Side-chain changes in a nanobody against a MarR-type protein

The target is an HTH marR-type domain-containing protein from Hyphomicrobiales.

Target sequence: MSGEYDERFFPAVFKEVVGFHLRIAQEASFEAFGVMAGKANLKPGWYALLTILNEAGSMTPSELSKHCGRDRSTLTSTLKALAARELIQRERKSDDQRSYEVRLTAVGFDIQRRLHAIAIEHERRLDEILGQDKDMLLAMLRRIASRI

Starting nanobody, numbered sequentially along the chain: EVQLLESGGGEVQPGGSLRLSCAASGFTIRFSVMSWYRQAPGKQREWVSTIGRFGILYYAESVKGRFTISRDNAKNTLYLQMSSLRAEDTAVYYCAKWEYRGSFLGYPFEDKNYWGQGTLVTVKP

Predicted structure:
Amino acid sequence: MSGEYDERFFPAVFKEVVGFHLRIAQEASFEAFGVMAGKANLKPGWYALLTILNEAGSMTPSELSKHCGRDRSTLTSTLKALAARELIQRERKSDDQRSYEVRLTAVGFDIQRRLHAIAIEHERRLDEILGQDKDMLLAMLRRIASRI
Amino acid sequence: EVQLLESGGGEVQPGGSLRLSCAASGFTIRFSVMSWYRQAPGKQREWVSTIGRFGILYYAESVKGRFTISRDNAKNTLYLQMSSLRAEDTAVYYCAKWEYRGSFLGYPFEDKNYWGQGTLVTVKP
């Protein structure tokens, strides 16, 4: 069966290490989302920022930085890429001489909704994989995050 | 510097086979997310196959069962073994490296693809 997990790449010394399995699961989840986005000719890395803007309506770059918790230089390059593709636009506040907000264009909104549909399908596949064990997994993950 | 150089394209009859290679430099292919894409004349680039960091394999429905993605870590080279080729497989094939710089709300964030220059595969009518 093509596409199945190949345990031969799984180092034997790490078979019982929780952190190793957490990393594998996270990477597999990211890859699966990335594959679905790629199939649709969409960049998976756009999803989070477009979603924040869709929910907020508009934001300053400073506000966006706080939401992302990320390096300002990385955010700047992402905003530049989105603007170059006309997915976002700048809007000057009528009473503010020095600030602008960023908002989705019509195309940006369309791309966000398409990526959101992919994100919903991705979660549905996780629900299917986990089945009855989903609540237990979430409880264990929350326990690790709160106790470690 | 990340560089990707595809080779192995050519002309082939329907039902034939080819193996494409992608020599990688500037990074270690061993734990990278690597993909093949293709672009037929006048069409948008489309995803073909991906091999994940830990060996998880993904295939587009149109190629599943006919194409096999693999890598040789010692040669730092990605492969696409193509069989049962059809006219609709005619395209320029691109090797790609997917990289992201973080995550937010459980999704990848600030991703970038690196692309090779491509290799032409022609399946005769």
């Amino acid at each position: 069966m093509s596409g199945e997990y190949d345990e031969r790449f799984f180092p034997a010394v790490f078979k019982e290490v929780v952190g190793f399995h957490l990393r594998i699961a996270q990477e597999a989840s990211f890859e699966a989302f990335g594959v679905m986005a790629g199939k649709a000719n969409l960049k998976p890395g756009w999803y989070a920022l477009l979603t924040i803007l869709n929910e907020a309506g508009s934001m300053t770059p400073s506000e966006l930085s706080k939401h992302c918790g990320r390096d300002r230089s990385t955010l700047t390059s992402t905003l530049k890429a989105l603007a170059a593709r006309e997915l976002i636009q700048r809007e000057r506040k009528s009473d503010d001489q020095r600030s602008y907000e960023v908002r989705l264009t019509a195309v940006g909104f369309d791309i966000q909704r398409r990526l959101h549909a992919i994100a919903i399908e991705h979660e549905r596949r996780l629900d299917e994989i986990l089945g009855q064990d989903k609540d237990m997994l979430l409880a264990m993950l929350r326990r690790i995050a709160s106790r470690i | 510097e990340v560089q990707l150089l595809e080779s192995g394209g050519g002309e082939v009859q329907p039902g034939g086979s080819l193996r494409l290679s992608c020599a990688a430099s500037g990074f270690t292919i061993r734990f990278s997310v690597m993909s093949w894409y293709r672009q037929a004349p006048g069409k948008q680039r489309e995803w073909v196959s991906t091999i994940g960091r830990f060996g998880i394999l993904y295939y587009a429905e149109s190629v599943k069962g006919r194409f096999t993605i693999s890598r040789d870590n010692a040669k730092n080279t990605l492969y696409l073994q193509m069989s049962s080729l059809r006219a609709e497989d005619t395209a320029v094939y691109y090797c790609a490296k997917w990289e992201y710089r973080g995550s937010f709300l459980g999704y990848p964030f600030e991703d970038k693809n690196y692309w090779g220059q491509g290799t032409l595969v022609t399946v005769k009518p």

All structures, and all gains or losses in binding, are computed rather than measured.

1. When I to V at position 56, L to D at 57, Y to K at 59 and N to Q at 113 are introduced into the binder, the predicted complex is far weaker. In CDR2, the shorter V56 trades target Y5 and A28 for G3, which D57 no longer reaches. Binder Y100 also loses its hydrogen bond to target E27. Reduced nonpolar packing may contribute, and the starting design stays.

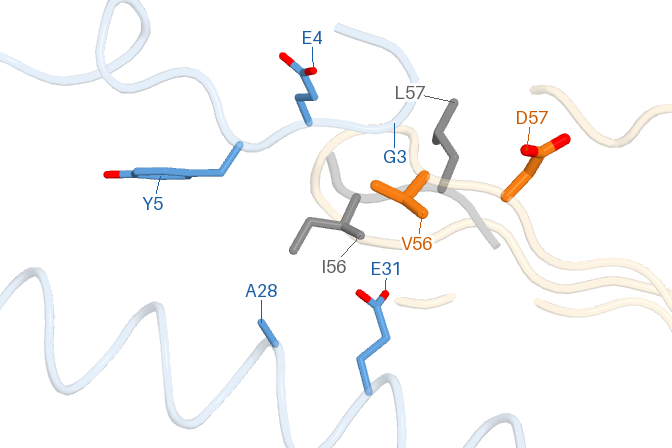
I to V at 56 and L to D at 57 near target G3, Y5 and A28, with old side chains gray, new ones orange and target residues blue. Here and below, any dashes link polar atoms that lie close in one sampled model; the text goes by what most predictions agree on, which may be fewer bonds.

2. The variant with T to S at position 50, R to K at 53, F to L at 104 and E to S at 110 is predicted to associate more readily than the starting design. In CDR3, L104 keeps target A48, H67 and C68 and exchanges I52 for L49, while binder L105 takes over I52. Leucine may fit this largely nonpolar patch better, although no change is isolated. All four are carried forward.

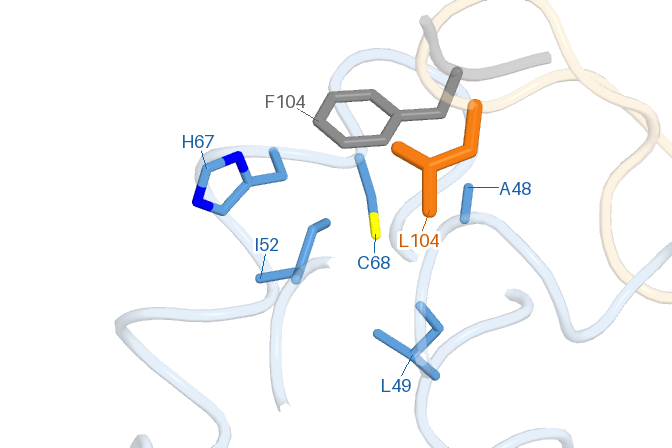
F to L at 104 among target A48, L49, I52, H67 and C68.

3. Changing S to Q at position 110 gives a binder expected to engage the target more strongly than the best design so far. Serine only grazes target G45, T74 and T78, whereas glutamine hydrogen-bonds to the T74 backbone, probably thanks to its longer reach. Binder S103 also regains a backbone hydrogen bond to target R70. Q110 is kept.

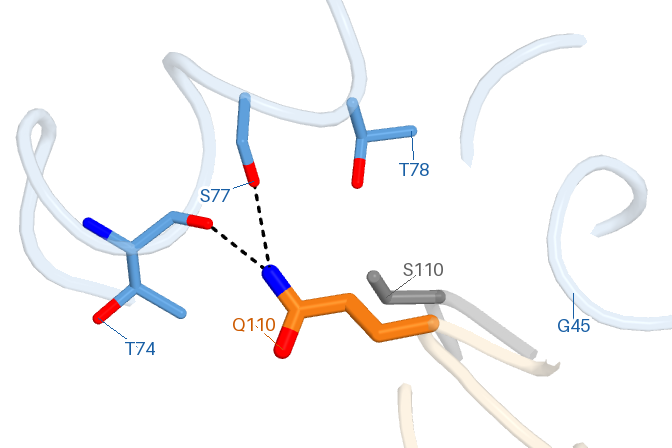
S to Q at 110 near target G45, T74 and T78.

4. In simulations, the variant with R to G at position 30, K to R at 53, L to P at 104 and F to E at 109 binds far less favorably than the best design so far. P104 gives up target A48 and L49, and E109 exchanges packing against target L49 and T78 for a salt bridge with R70. Added charge pairing apparently cannot replace nonpolar contact, and the set is dropped.

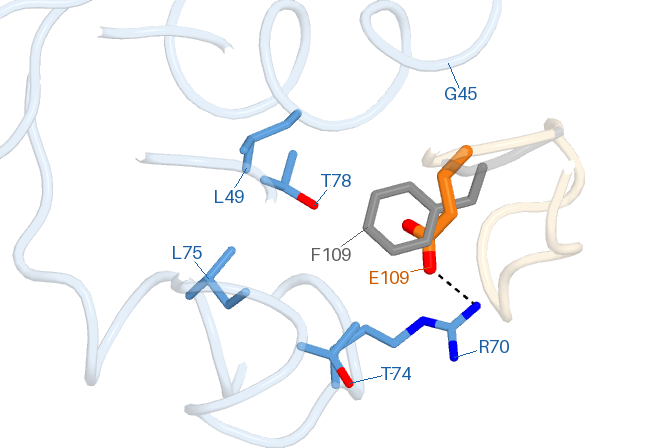
F to E at 109 near target L49, R70 and T78.

5. With K to R at position 53, G to P at 102, S to G at 103 and L to P at 104, the modelled binder holds the target far less tightly. No reliable complex emerges, and nothing is kept. Two prolines may distort the CDR3 stretch that meets target F30, L49 and R70.

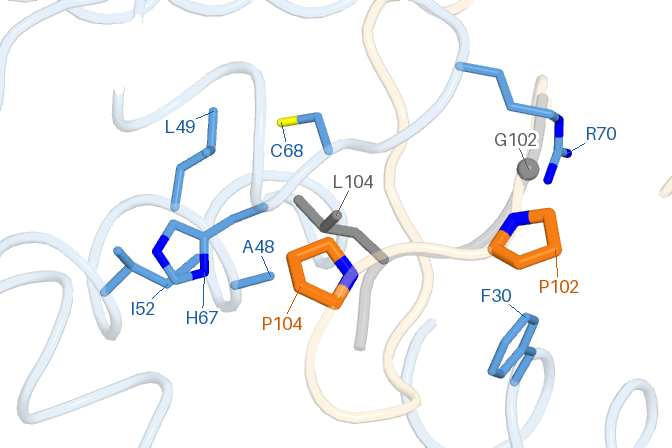
L to P at 104 and G to P at 102 near target F30, L49 and R70.

6. For predicted binding, combining S to T at position 50, G to P at 102, S to G at 103 and Y to F at 107 is a large step backward and is rejected. The binder's placement becomes uncertain, so contacts cannot explain the loss. P102, shared with the preceding trial, may forbid a backbone conformation that glycine allows.

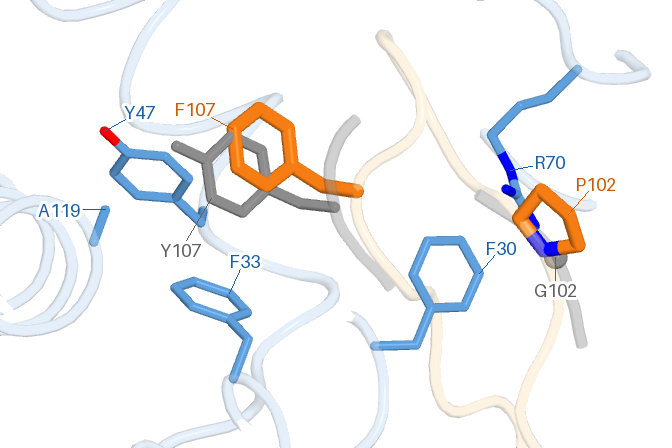
Y to F at 107 and G to P at 102 near target F30, F33 and Y47.

7. When S to G at position 103 is introduced alone, the computed complex is about as tight as before. Packing against target F30 disappears, but the hydrogen bond to target R70 survives, as it needs only the binder's backbone. S103 stays, and the two preceding losses probably involve other changes.

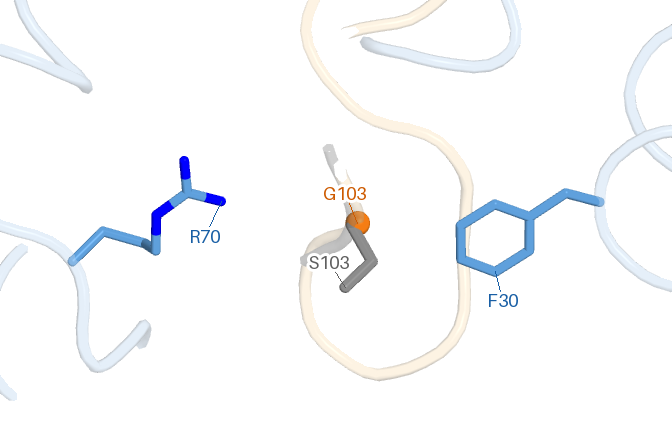
S to G at 103 beside target F30 and R70.

8. The variant with Y to A at position 58 is predicted to associate far less readily than the best design so far. This CDR2 tyrosine hydrogen-bonds to target E31 and rests against V35, while alanine merely brushes target V35 and K39. A methyl group seems unable to replace the ring and hydroxyl, so Y58 stays.

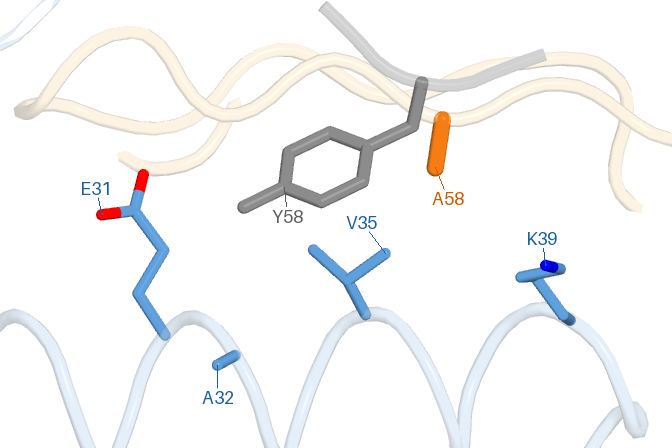
Y to A at 58 near target E31, V35 and K39.

9. A binder carrying S to T at position 50, L to F at 104, Y to F at 107 and P to V at 108 is expected to engage far less strongly. It cannot be placed reliably and is discarded. Because the starting design accommodates T50 and F104, suspicion falls on positions 107 and 108, which both normally meet target F33.

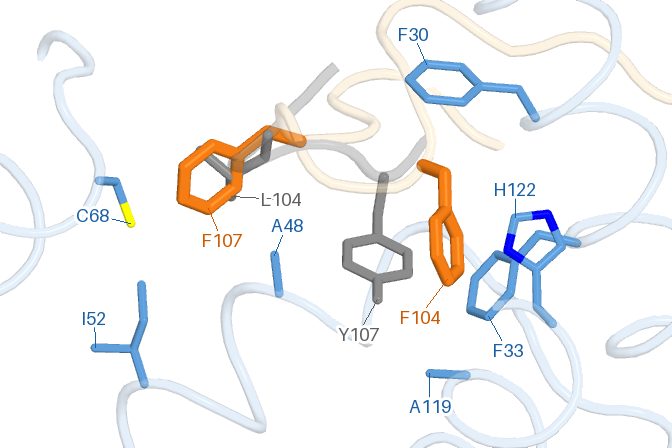
L to F at 104 and Y to F at 107, overlaid on the earlier pose near target F33, A48 and C68.

10. In simulations, the variant with only P to V at position 108 binds far less favorably, without a dependable pose. Proline lies against target F30 and F33, and its ring probably also shapes CDR3. This change could by itself account for the preceding result, and P108 is retained.

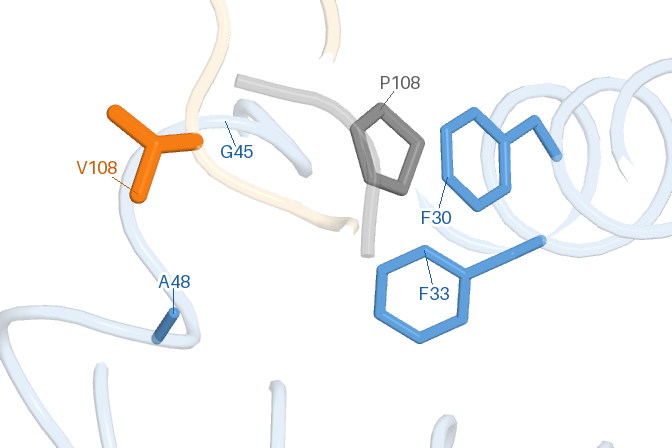
P to V at 108, overlaid on the earlier pose near target F30 and F33.

11. With V to N at position 33, the binder is predicted to hold the target about as tightly. Either CDR1 side chain lies against target E31. Binder W98 gains contact with target F30, while binder Y58 loses its hydrogen bond, which suggests that the tyrosine's ring matters more than that bond. V33 stays.

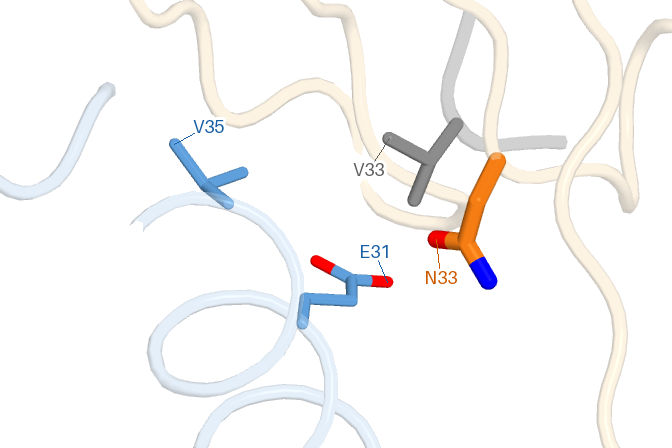
V to N at 33 beside target E31 and V35.

12. For computed binding, combining S to V at position 50, L to H at 57, L to F at 104 and D to E at 111 is a large setback. The binder shifts, and although H57 gains a hydrogen bond to target E4, V50 draws away from target V35. E111 loses aspartate's bond to the target G45 backbone, perhaps through its extra length. No single cause is established, and none of the changes is kept.

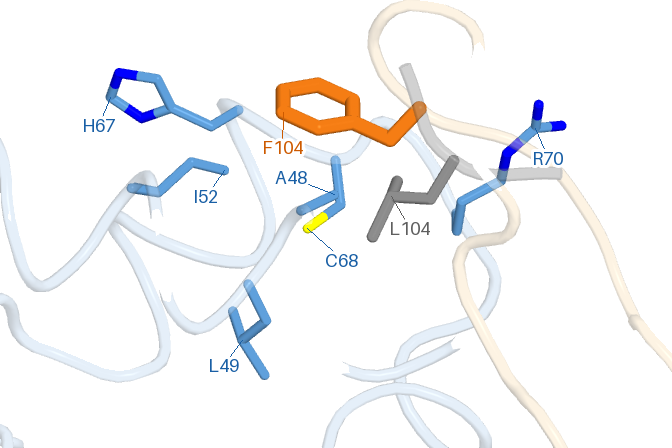
L to F at 104 among target A48, L49, I52, H67 and C68.

13. When G to I at position 106 is introduced, the predicted complex is far weaker and its geometry uncertain. Glycine makes only glancing contact with target F30, so its value probably lies in allowing a tight turn that a branched side chain obstructs. G106 stays.

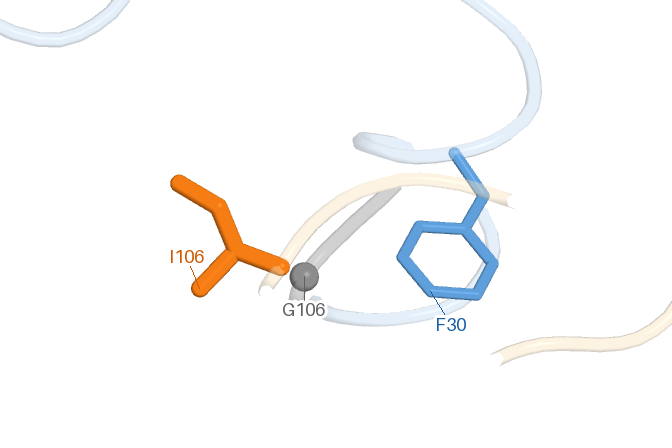
G to I at 106 beside target F30.

14. The variant with K to Y at position 53, Y to K at 58, Y to F at 100 and Y to V at 107 is predicted to associate far less readily, in no clear orientation. It removes the salt bridge from K53 to target E27 seen in the best design so far, along with the rings at 58 and 107. Any of these losses may contribute, and the set is dropped.

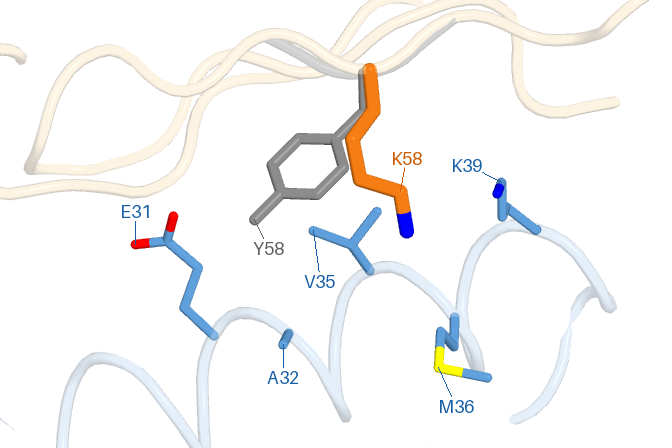
Y to K at 58, overlaid on the earlier pose near target E31, V35 and K39.

15. A binder carrying F to R at position 54, I to L at 56, W to M at 98 and P to I at 108 is expected to engage far less strongly and is discarded. F54 normally covers target I24, E27 and A28, and W98 covers target G34 and P44. The new contacts are unresolved, but trial 10 suggests that losing proline could suffice.

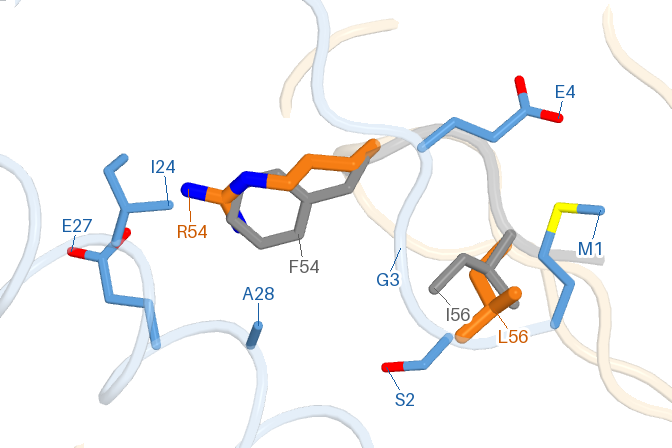
F to R at 54 and I to L at 56 near target G3, I24, E27 and A28.

16. In simulations, the variant with L to S at position 57, Y to W at 100, S to L at 103 and D to T at 111 binds far less favorably and is rejected. Larger residues may crowd target F30, and threonine may miss aspartate's bond to target G45. Without a trustworthy structure, both explanations are conjecture.

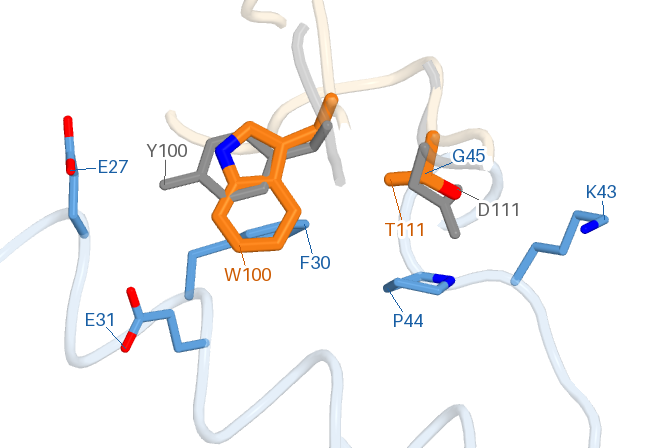
D to T at 111 and Y to W at 100 near target F30, K43, P44 and G45.

17. With Y to N at position 107, the modelled binder holds the target far less tightly and finds no well-defined placement. Tyrosine spans target F33, Y47 and A119, a largely aromatic surface that small, polar asparagine is unlikely to cover. Y107 stays.

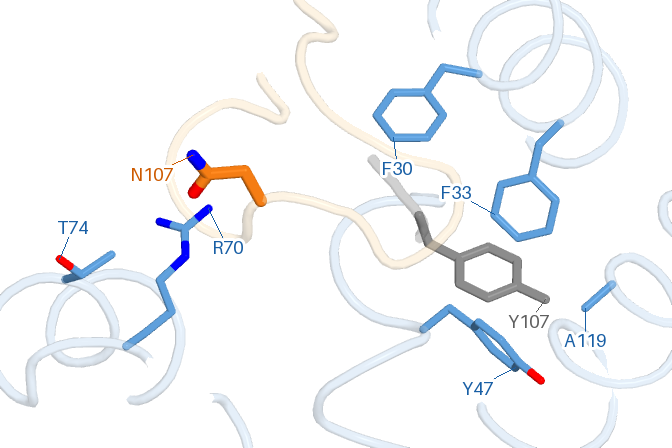
Y to N at 107, overlaid on the earlier pose near target F33, Y47 and A119.

18. For predicted binding, combining Y to H at position 100, G to W at 106, Y to W at 107 and F to N at 109 is a large step backward and is not adopted. The new contacts cannot be assigned. Bulk at 106 is a plausible cause, as in trial 13, as is removing the F109 ring from target L49 and T78.

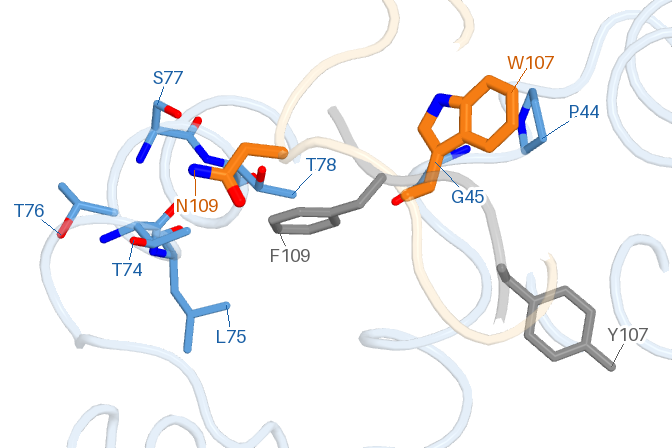
Y to W at 107 and F to N at 109, overlaid on the earlier pose near target G45, T74 and T78.

The best design overall comes from trial 3 and is predicted to bind far better than the start. It carries T to S at position 50, R to K at 53, F to L at 104 and E to Q at 110.

Final sequence: EVQLLESGGGEVQPGGSLRLSCAASGFTIRFSVMSWYRQAPGKQREWVSSIGKFGILYYAESVKGRFTISRDNAKNTLYLQMSSLRAEDTAVYYCAKWEYRGSLLGYPFQDKNYWGQGTLVTVKP

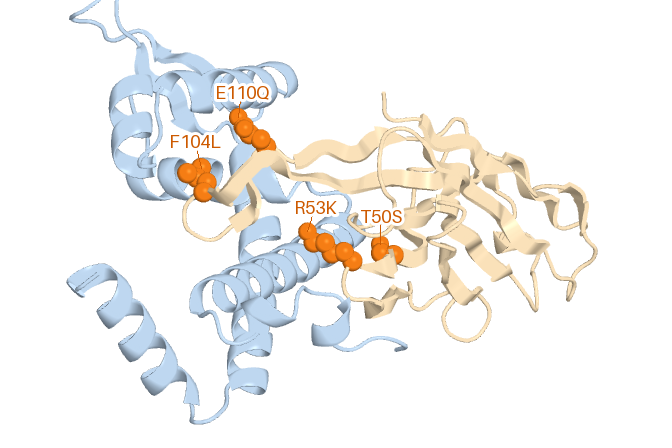
The final complex, with the target pale blue, the binder pale orange and side chains that differ from the start as orange spheres.

The predictions favor a binder whose CDR3 covers the target's nonpolar helical surfaces: tyrosine at 107 against target F33, Y47 and A119, proline at 108 against target F30 and F33, and glycine at 106 beside them. Combined changes suggest, less firmly, leucine at 104 and phenylalanine at 109 around target L49. Favored polar side chains reach the target's backbone, with binder Q110 bonding to T74 and binder D111, never changed alone, to G45. In CDR2, Y58 supplies an important ring against target V35, while K53 and F54 meet target E27. Binder positions 33 and 103 tolerate asparagine and glycine, respectively. The predictions disfavor small replacements for Y58 or Y107, bulk at 106 and loss of P108, and probably also new prolines at 102 or 104 and trading nonpolar packing for salt bridges.